Nanobody variants against an anti-sigma factor antagonist

The starting design is a nanobody that sits across a helix and a strand of its target, an anti-sigma factor antagonist from Pseudonocardiaceae. All structures and binding effects described here are computed, not measured.

Target sequence: MDRPGVIRPANDRPRASRLSVDTREVDGAVVVEVTGEVDLDTAPRLREAIAVALAETAGGRCVLDLTTVGHLDSAGLTALVDATREAAAQQARLRIVVDANRPVIRPIEITGLNQVLHLYESVDEALDESATS

Starting binder sequence: QVQLVESGGGLVQAGGSLRLSCAASGFTSGFMRMGWYRQAPGKQRELVAAIFSSGNTWYADFVKGRFTISRGNAKNTVYLQMNSLSVEDTAVYYCATRPRASNHPGSPDYWGQGTQVTVSS

Predicted structure:
């Protein structure tokens, strides 16, 4: 039974969550770091985090780092497509970092969504790209 | 030390209003984001509203039209005006801030200790 009261940074997150989302600001960009599993149960939390990050950047660079995601199913793919479309509707580009992370790359390639999603090999690459693309 | 002090919680009847206040200190460059989260017993903590350094705001779907987040005249102070409260709004409300960072790896969120809001029918 959880007690109401004091909240500490980072160490007070629920232990039962299969998805961890940590957001930080880097040189005017917002980086959303995702760890764990993206599926039907966790995808709504991911979508909310991305929506908040897009609002926070106000047209600046928003980077979604999926390099430590261990599982991505069809609900997760739908969340990525929806978030990409939401960013585009705001004339922004959701920059998705996958690197060599096979649990993420494989489902994207199998579905052909690499043609829809804006994929990057590293956070540095995603941050370095200007808004002109 | 980053410190957040929440106030303004309490007991209110359904349909009533409360105004929550949060003052943050212990950082020099201002904030990137300040916001309010809530946690009801047995539920996960959820973002209620946020205000960003740009002045933009964000509201959860369950809140639209009833609550307003705003900045105060004092530095690093925000308010949450809560109107038309219902029993489902009963929770501990937490202020959180992300200070602006001048150095990598950036700034995480810092949290207050929370203030109880109880709405009775």

Residues are numbered sequentially along each chain, not by an antibody scheme. On the helix, binder F52 in CDR2 rests against target V52, A55 and E56. Binder W58 covers target E48 and V52, while binder L47 meets target V52 and binder R33 meets target E56. On the strand, binder M32 in CDR1 lies against target E25. Binder R98 in CDR3 spans both surfaces, touching target T23 and forming a salt bridge with target E56. Each variant is made from, and compared with, the best binder so far, called the working design.

What does F52T/R98Y/S107A do? It scores far below the working design, and the binder cannot be placed reliably. It removes both the ring on the helix and the charge paired with target E56. Either loss could be responsible, and the edit to the lightly engaged binder S107 cannot be excluded.

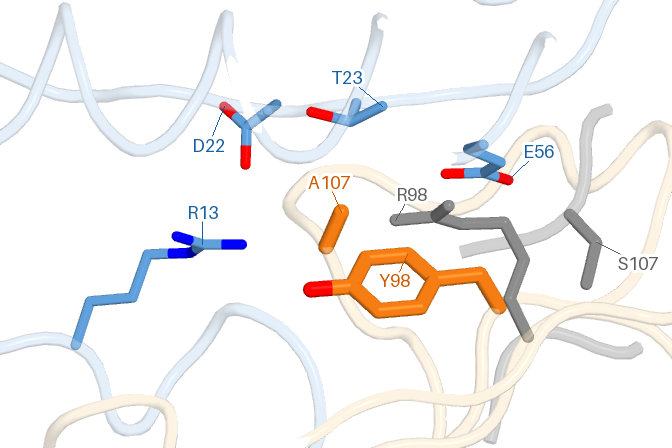
R98Y and S107A are overlaid on the earlier pose, with old side chains gray, new ones orange, and target R13, D22, T23 and E56 blue. Here and below, any dashes link polar atoms that lie close in one sampled model; the description keeps to bonds found in a majority of the models.

How does N56I/H104F/G106T fare? It is strongly disfavored by the calculation, leaving its position on the target uncertain. Binder N56 only grazes target A55 and A58, and binder H104 and G106 skim target V26 and E25, respectively. Such faint contacts do not explain the drop.

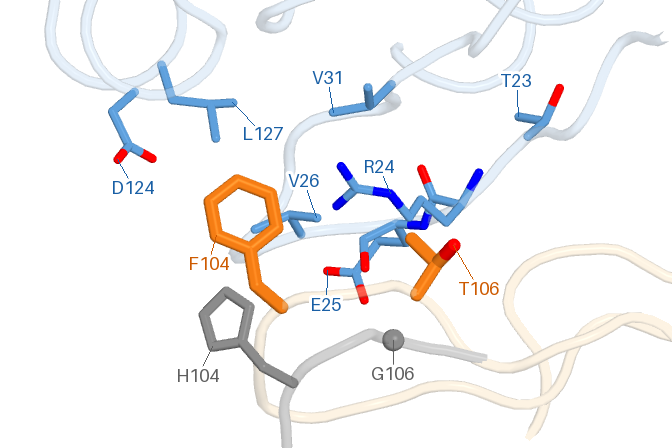
H104F and G106T are overlaid on the earlier pose near target R24, E25 and V26.

What about N56D alone? It also scores far lower, with no dependable placement. Aspartate keeps roughly the shape of asparagine but adds a negative charge and loses a hydrogen bond donor. The spot beside target A55 and A58 may prefer a neutral polar group, which isoleucine does not offer either.

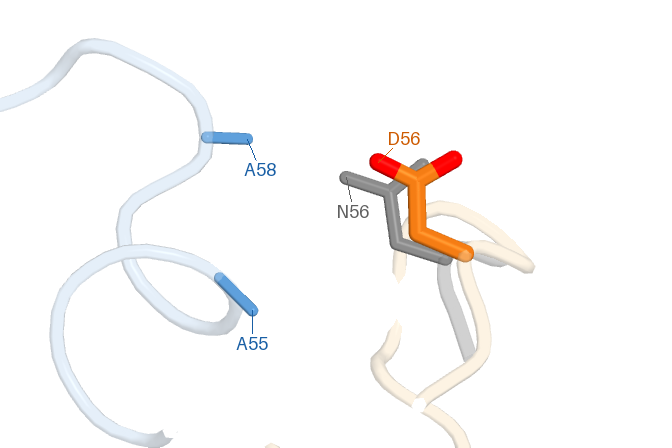
N56D is overlaid on the earlier pose beside target A55 and A58.

Where does M32Q/R33N/F52L land? It scores far below the working design, and no clear binding arrangement emerges. Binder M32 becomes more polar beside target E25, binder R33 loses length and charge beside target E56, and binder F52 loses its ring. Their effects cannot be separated here.

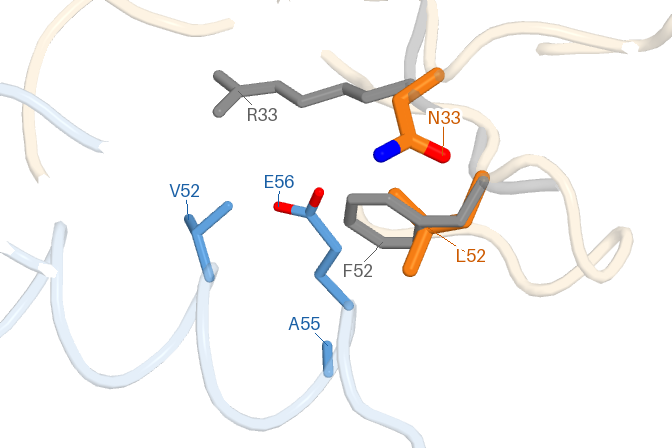
F52L and R33N appear on the earlier pose with target V52, A55 and E56.

What follows from F52E/S107Y? The pair is heavily disfavored by the calculation, and its contacts are unresolved. Glutamate would put a charge against nonpolar target V52 and A55 and near acidic target E56, a plausible mismatch. Tyrosine also adds bulk where binder S107 only brushes target T23 and R24.

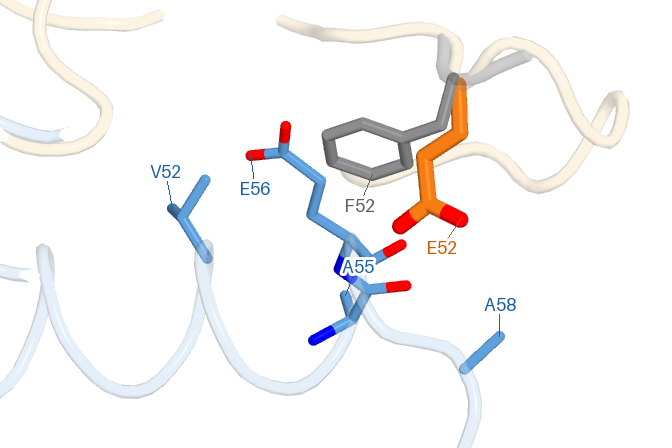
F52E appears on the earlier pose with target V52, A55, E56 and A58.

How does W58S/H104D compare? It scores far lower and has no trustworthy fit. Serine is too small to cover target E48 and V52 as tryptophan does. That is a likely cost, although the new charge near target V26 may contribute.

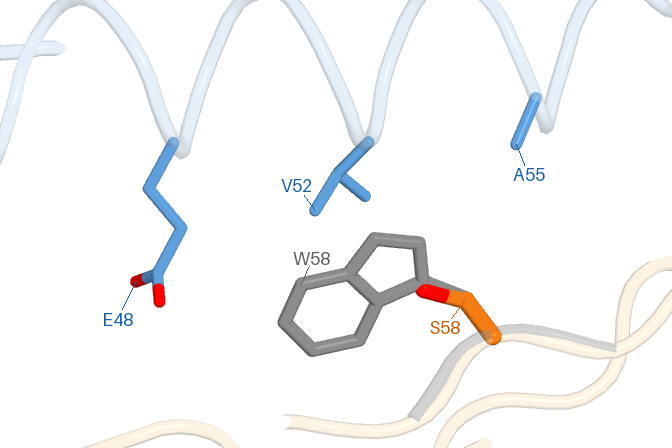
W58S is laid onto the earlier pose beside target E48, V52 and A55.

What happens with R33Q/F52T/N56L? This variant is strongly disfavored too, with its placement in doubt. It removes a positive charge near target E56, the ring over target V52 and the amide near target A55. Disturbing so much of the helix contact probably accounts for the result.

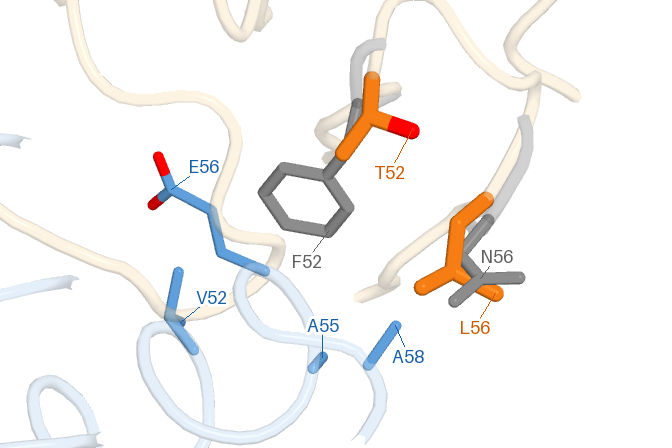
N56L and F52T are laid onto the earlier pose near target V52, A55, E56 and A58.

And A101G/P105A/S107I? It scores about level with the working design and is not carried forward. The binder shifts, and its I107 forms a hydrogen bond with target E25, backbone to backbone. Binder G101 grazes target E25 as alanine does, while binder A105 loses the proline's faint contact with target R24. These CDR3 positions seem to tolerate some change.

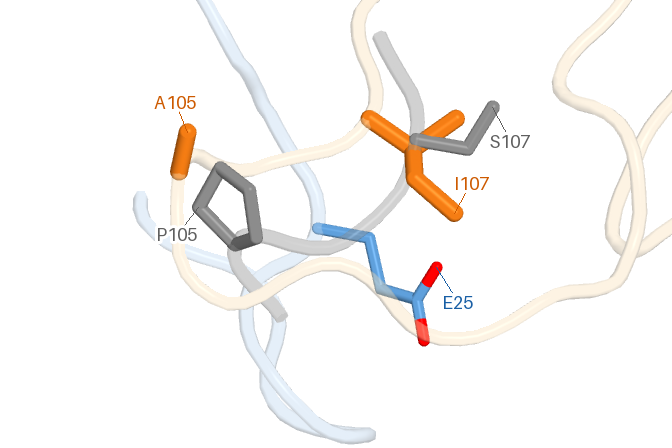
S107I and P105A are shown near target E25, with the old binder laid onto the new pose.

What comes of F52V/P105Y? It scores far below the working design, and the calculation settles on no convincing complex. Valine is nonpolar but offers the helix much less surface than phenylalanine. Replacing binder P105, which skims target R24, may also reshape CDR3.

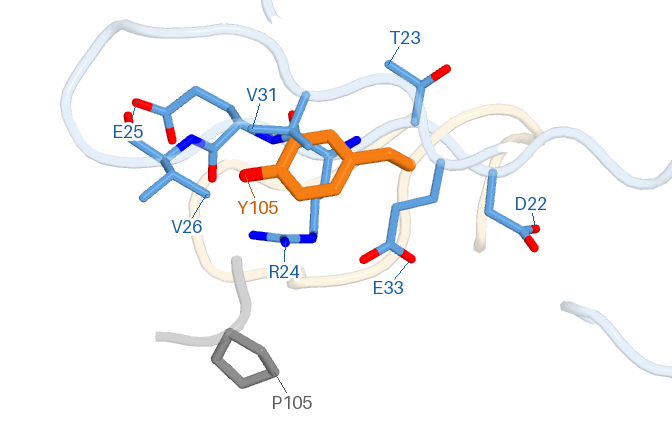
P105Y is overlaid on the earlier pose near target D22 through V26.

How is F52P/R98P/P105Y received? It is heavily disfavored by the calculation, again without a reliable placement. The ring on the helix and the salt bridge to target E56 both go, and adding two prolines while removing another could distort the binder's backbone.

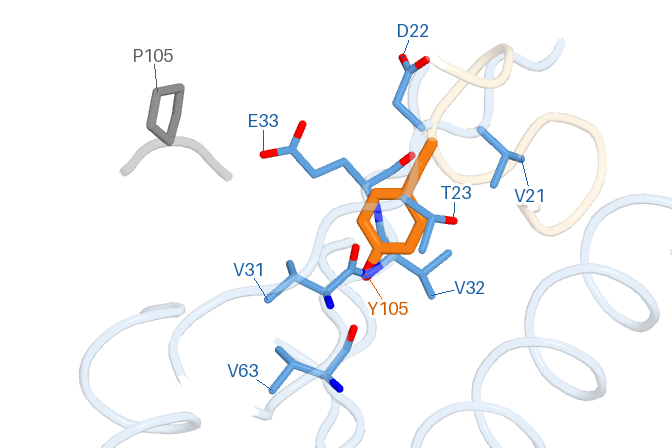
P105Y is overlaid on the earlier pose near target D22, T23, V31 and E33.

What does H104G/D109W/Y110W bring? It scores above the working design and replaces it. Binder W109 now leans on target P4, whereas the aspartate has no lasting contact. Neither binder G104 nor W110 touches the target steadily. As the pose shifts, binder R33 trades packing for a salt bridge with target E56, binder L47 leaves target V52, and binder R98 stops resting on target T23. No single edit can take the credit.

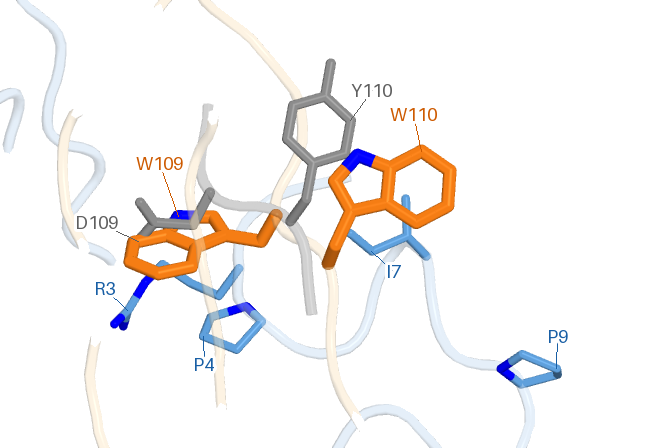
D109W and Y110W are shown with target R3, P4, I7 and P9.

Where does M32R/N103D stand? It is favored by the calculation, and both edits are kept. In the working design, binder M32 lies against target R24, E25 and E56. Arginine there presses on target T23 and R24, hydrogen bonds to that threonine's backbone and side chain, and forms a salt bridge with target E56 as binder R33 loses its own. Binder D103, at a previously idle position, meets target R24 and hydrogen bonds to the backbone of target E25. The pose moves, adding hydrogen bonds from binder N56 to the backbone of target E56 and from the backbone of binder G106 to target D22. This richer polar network plausibly explains the gain.

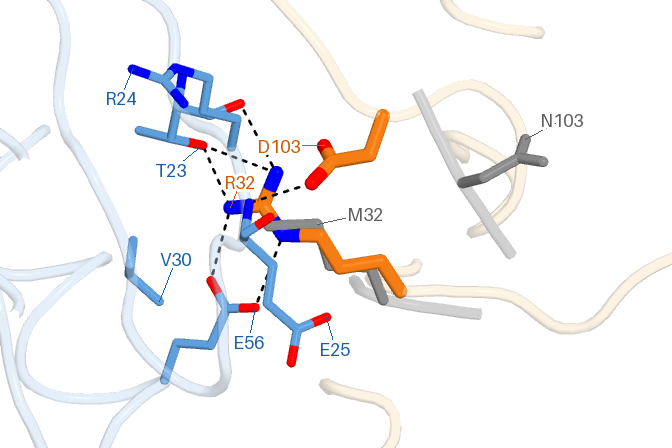
M32R and N103D are shown with target T23, R24, E25 and E56.

What is the effect of P105A/G106T/W109D? It scores higher and becomes the working design. Binder T106 settles against target R24, replacing the glycine's backbone hydrogen bonds to target R8 and D22, while binder position 105 stays marginal. Restoring binder D109 gives up the tryptophan's contact, by now with target P9, so that contact appears dispensable. In the shifted pose, binder R98 hydrogen bonds to target T23, and binder D103 moves from target R24 to V26 and the D27 backbone. Binder N56 loses its bond to target E56. With so many exchanges, the source of the gain is unclear.

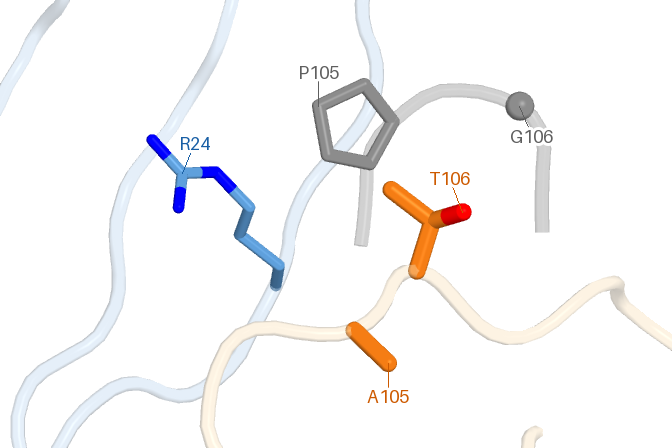
G106T and P105A are shown near target R24, with the old binder laid onto the new pose.

How does R98K do? It is favored by the calculation and carried forward. The arginine's hydrogen bonds to target T23 give way to a salt bridge between lysine and target D22. The shorter side chain may place its charge better on this strand, even though the accompanying shift brings binder D103 near the like charge of target D27.

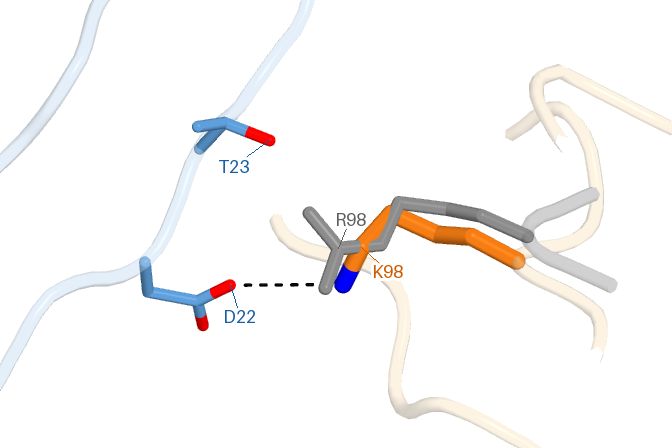
R98K is shown with target D22 and T23.

What about R32L/D103G? It scores below the working design and is dropped. Leucine still touches target E25 but cannot supply the arginine's hydrogen bonds to target T23 or its salt bridge to target E56. Glycine gives up the contacts with target V26 and D27. The pose shifts, and binder G104 loses its backbone bond to target E25. Binder R33 regains the bridge to target E56, apparently without making up the difference.

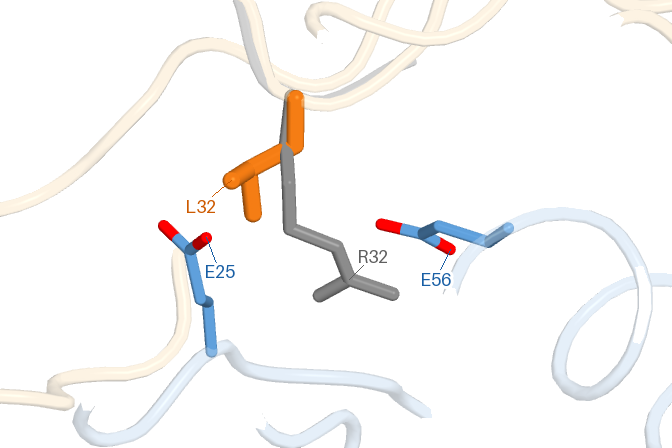
R32L is shown near target E25 and E56, with the old binder laid onto the new pose.

What does F52V do by itself? It scores far below the working design, with no credible placement, and is not kept. This variant isolates the loss of the ring spanning target V52, A55 and E56. Variants carrying threonine, leucine, glutamate or proline here also fall far behind, suggesting that the helix needs a broad aromatic face.

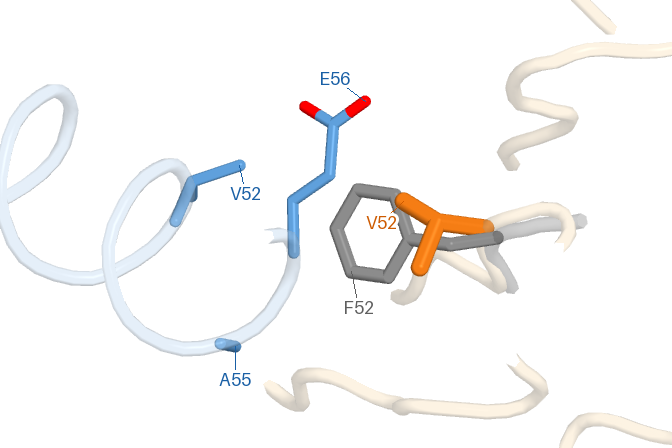
F52V is overlaid on the earlier pose beside target V52, A55 and E56.

The best design overall carries M32R/R98K/N103D/H104G/P105A/G106T/Y110W. It scores far above the start, and its interface is predicted with confidence.

Final binder sequence: QVQLVESGGGLVQAGGSLRLSCAASGFTSGFRRMGWYRQAPGKQRELVAAIFSSGNTWYADFVKGRFTISRGNAKNTVYLQMNSLSVEDTAVYYCATKPRASDGATSPDWWGQGTQVTVSS

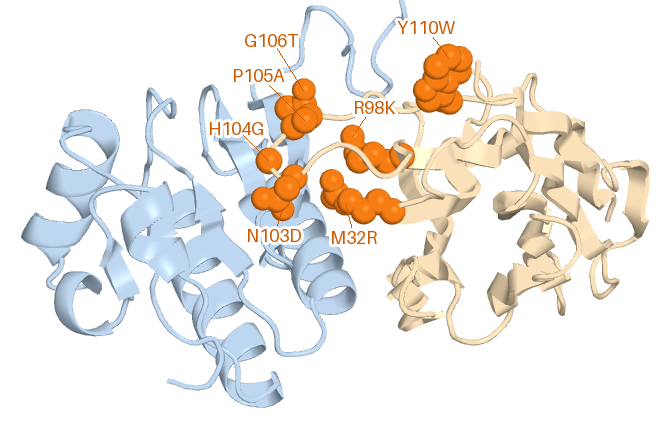
The whole final complex shows the target in pale blue, the binder in pale orange, and side chains that differ from the start as orange spheres.

The predictions favor a binder that covers the target's helix with aromatic rings and meets its acidic groups with positive side chains. Binder F52 and W58 supply the rings around target V52 and A55, and the neutral amide of binder N56 hydrogen bonds to the backbone of target A55. Binder R32 links target T23 to E56, binder K98 pairs with target D22, and binder R100 pairs with target E25. Binder D103, G104 and T106 follow target R24 through D27 with compact side chains and hydrogen bonds involving the backbone, though their separate contributions are untested.

The clearest things to avoid are shrinking binder F52 to valine and making binder N56 acidic, and lysine is preferred to arginine at binder position 98. Combined edits also argue against trimming binder W58 or stripping the polar groups from binder R32 and D103.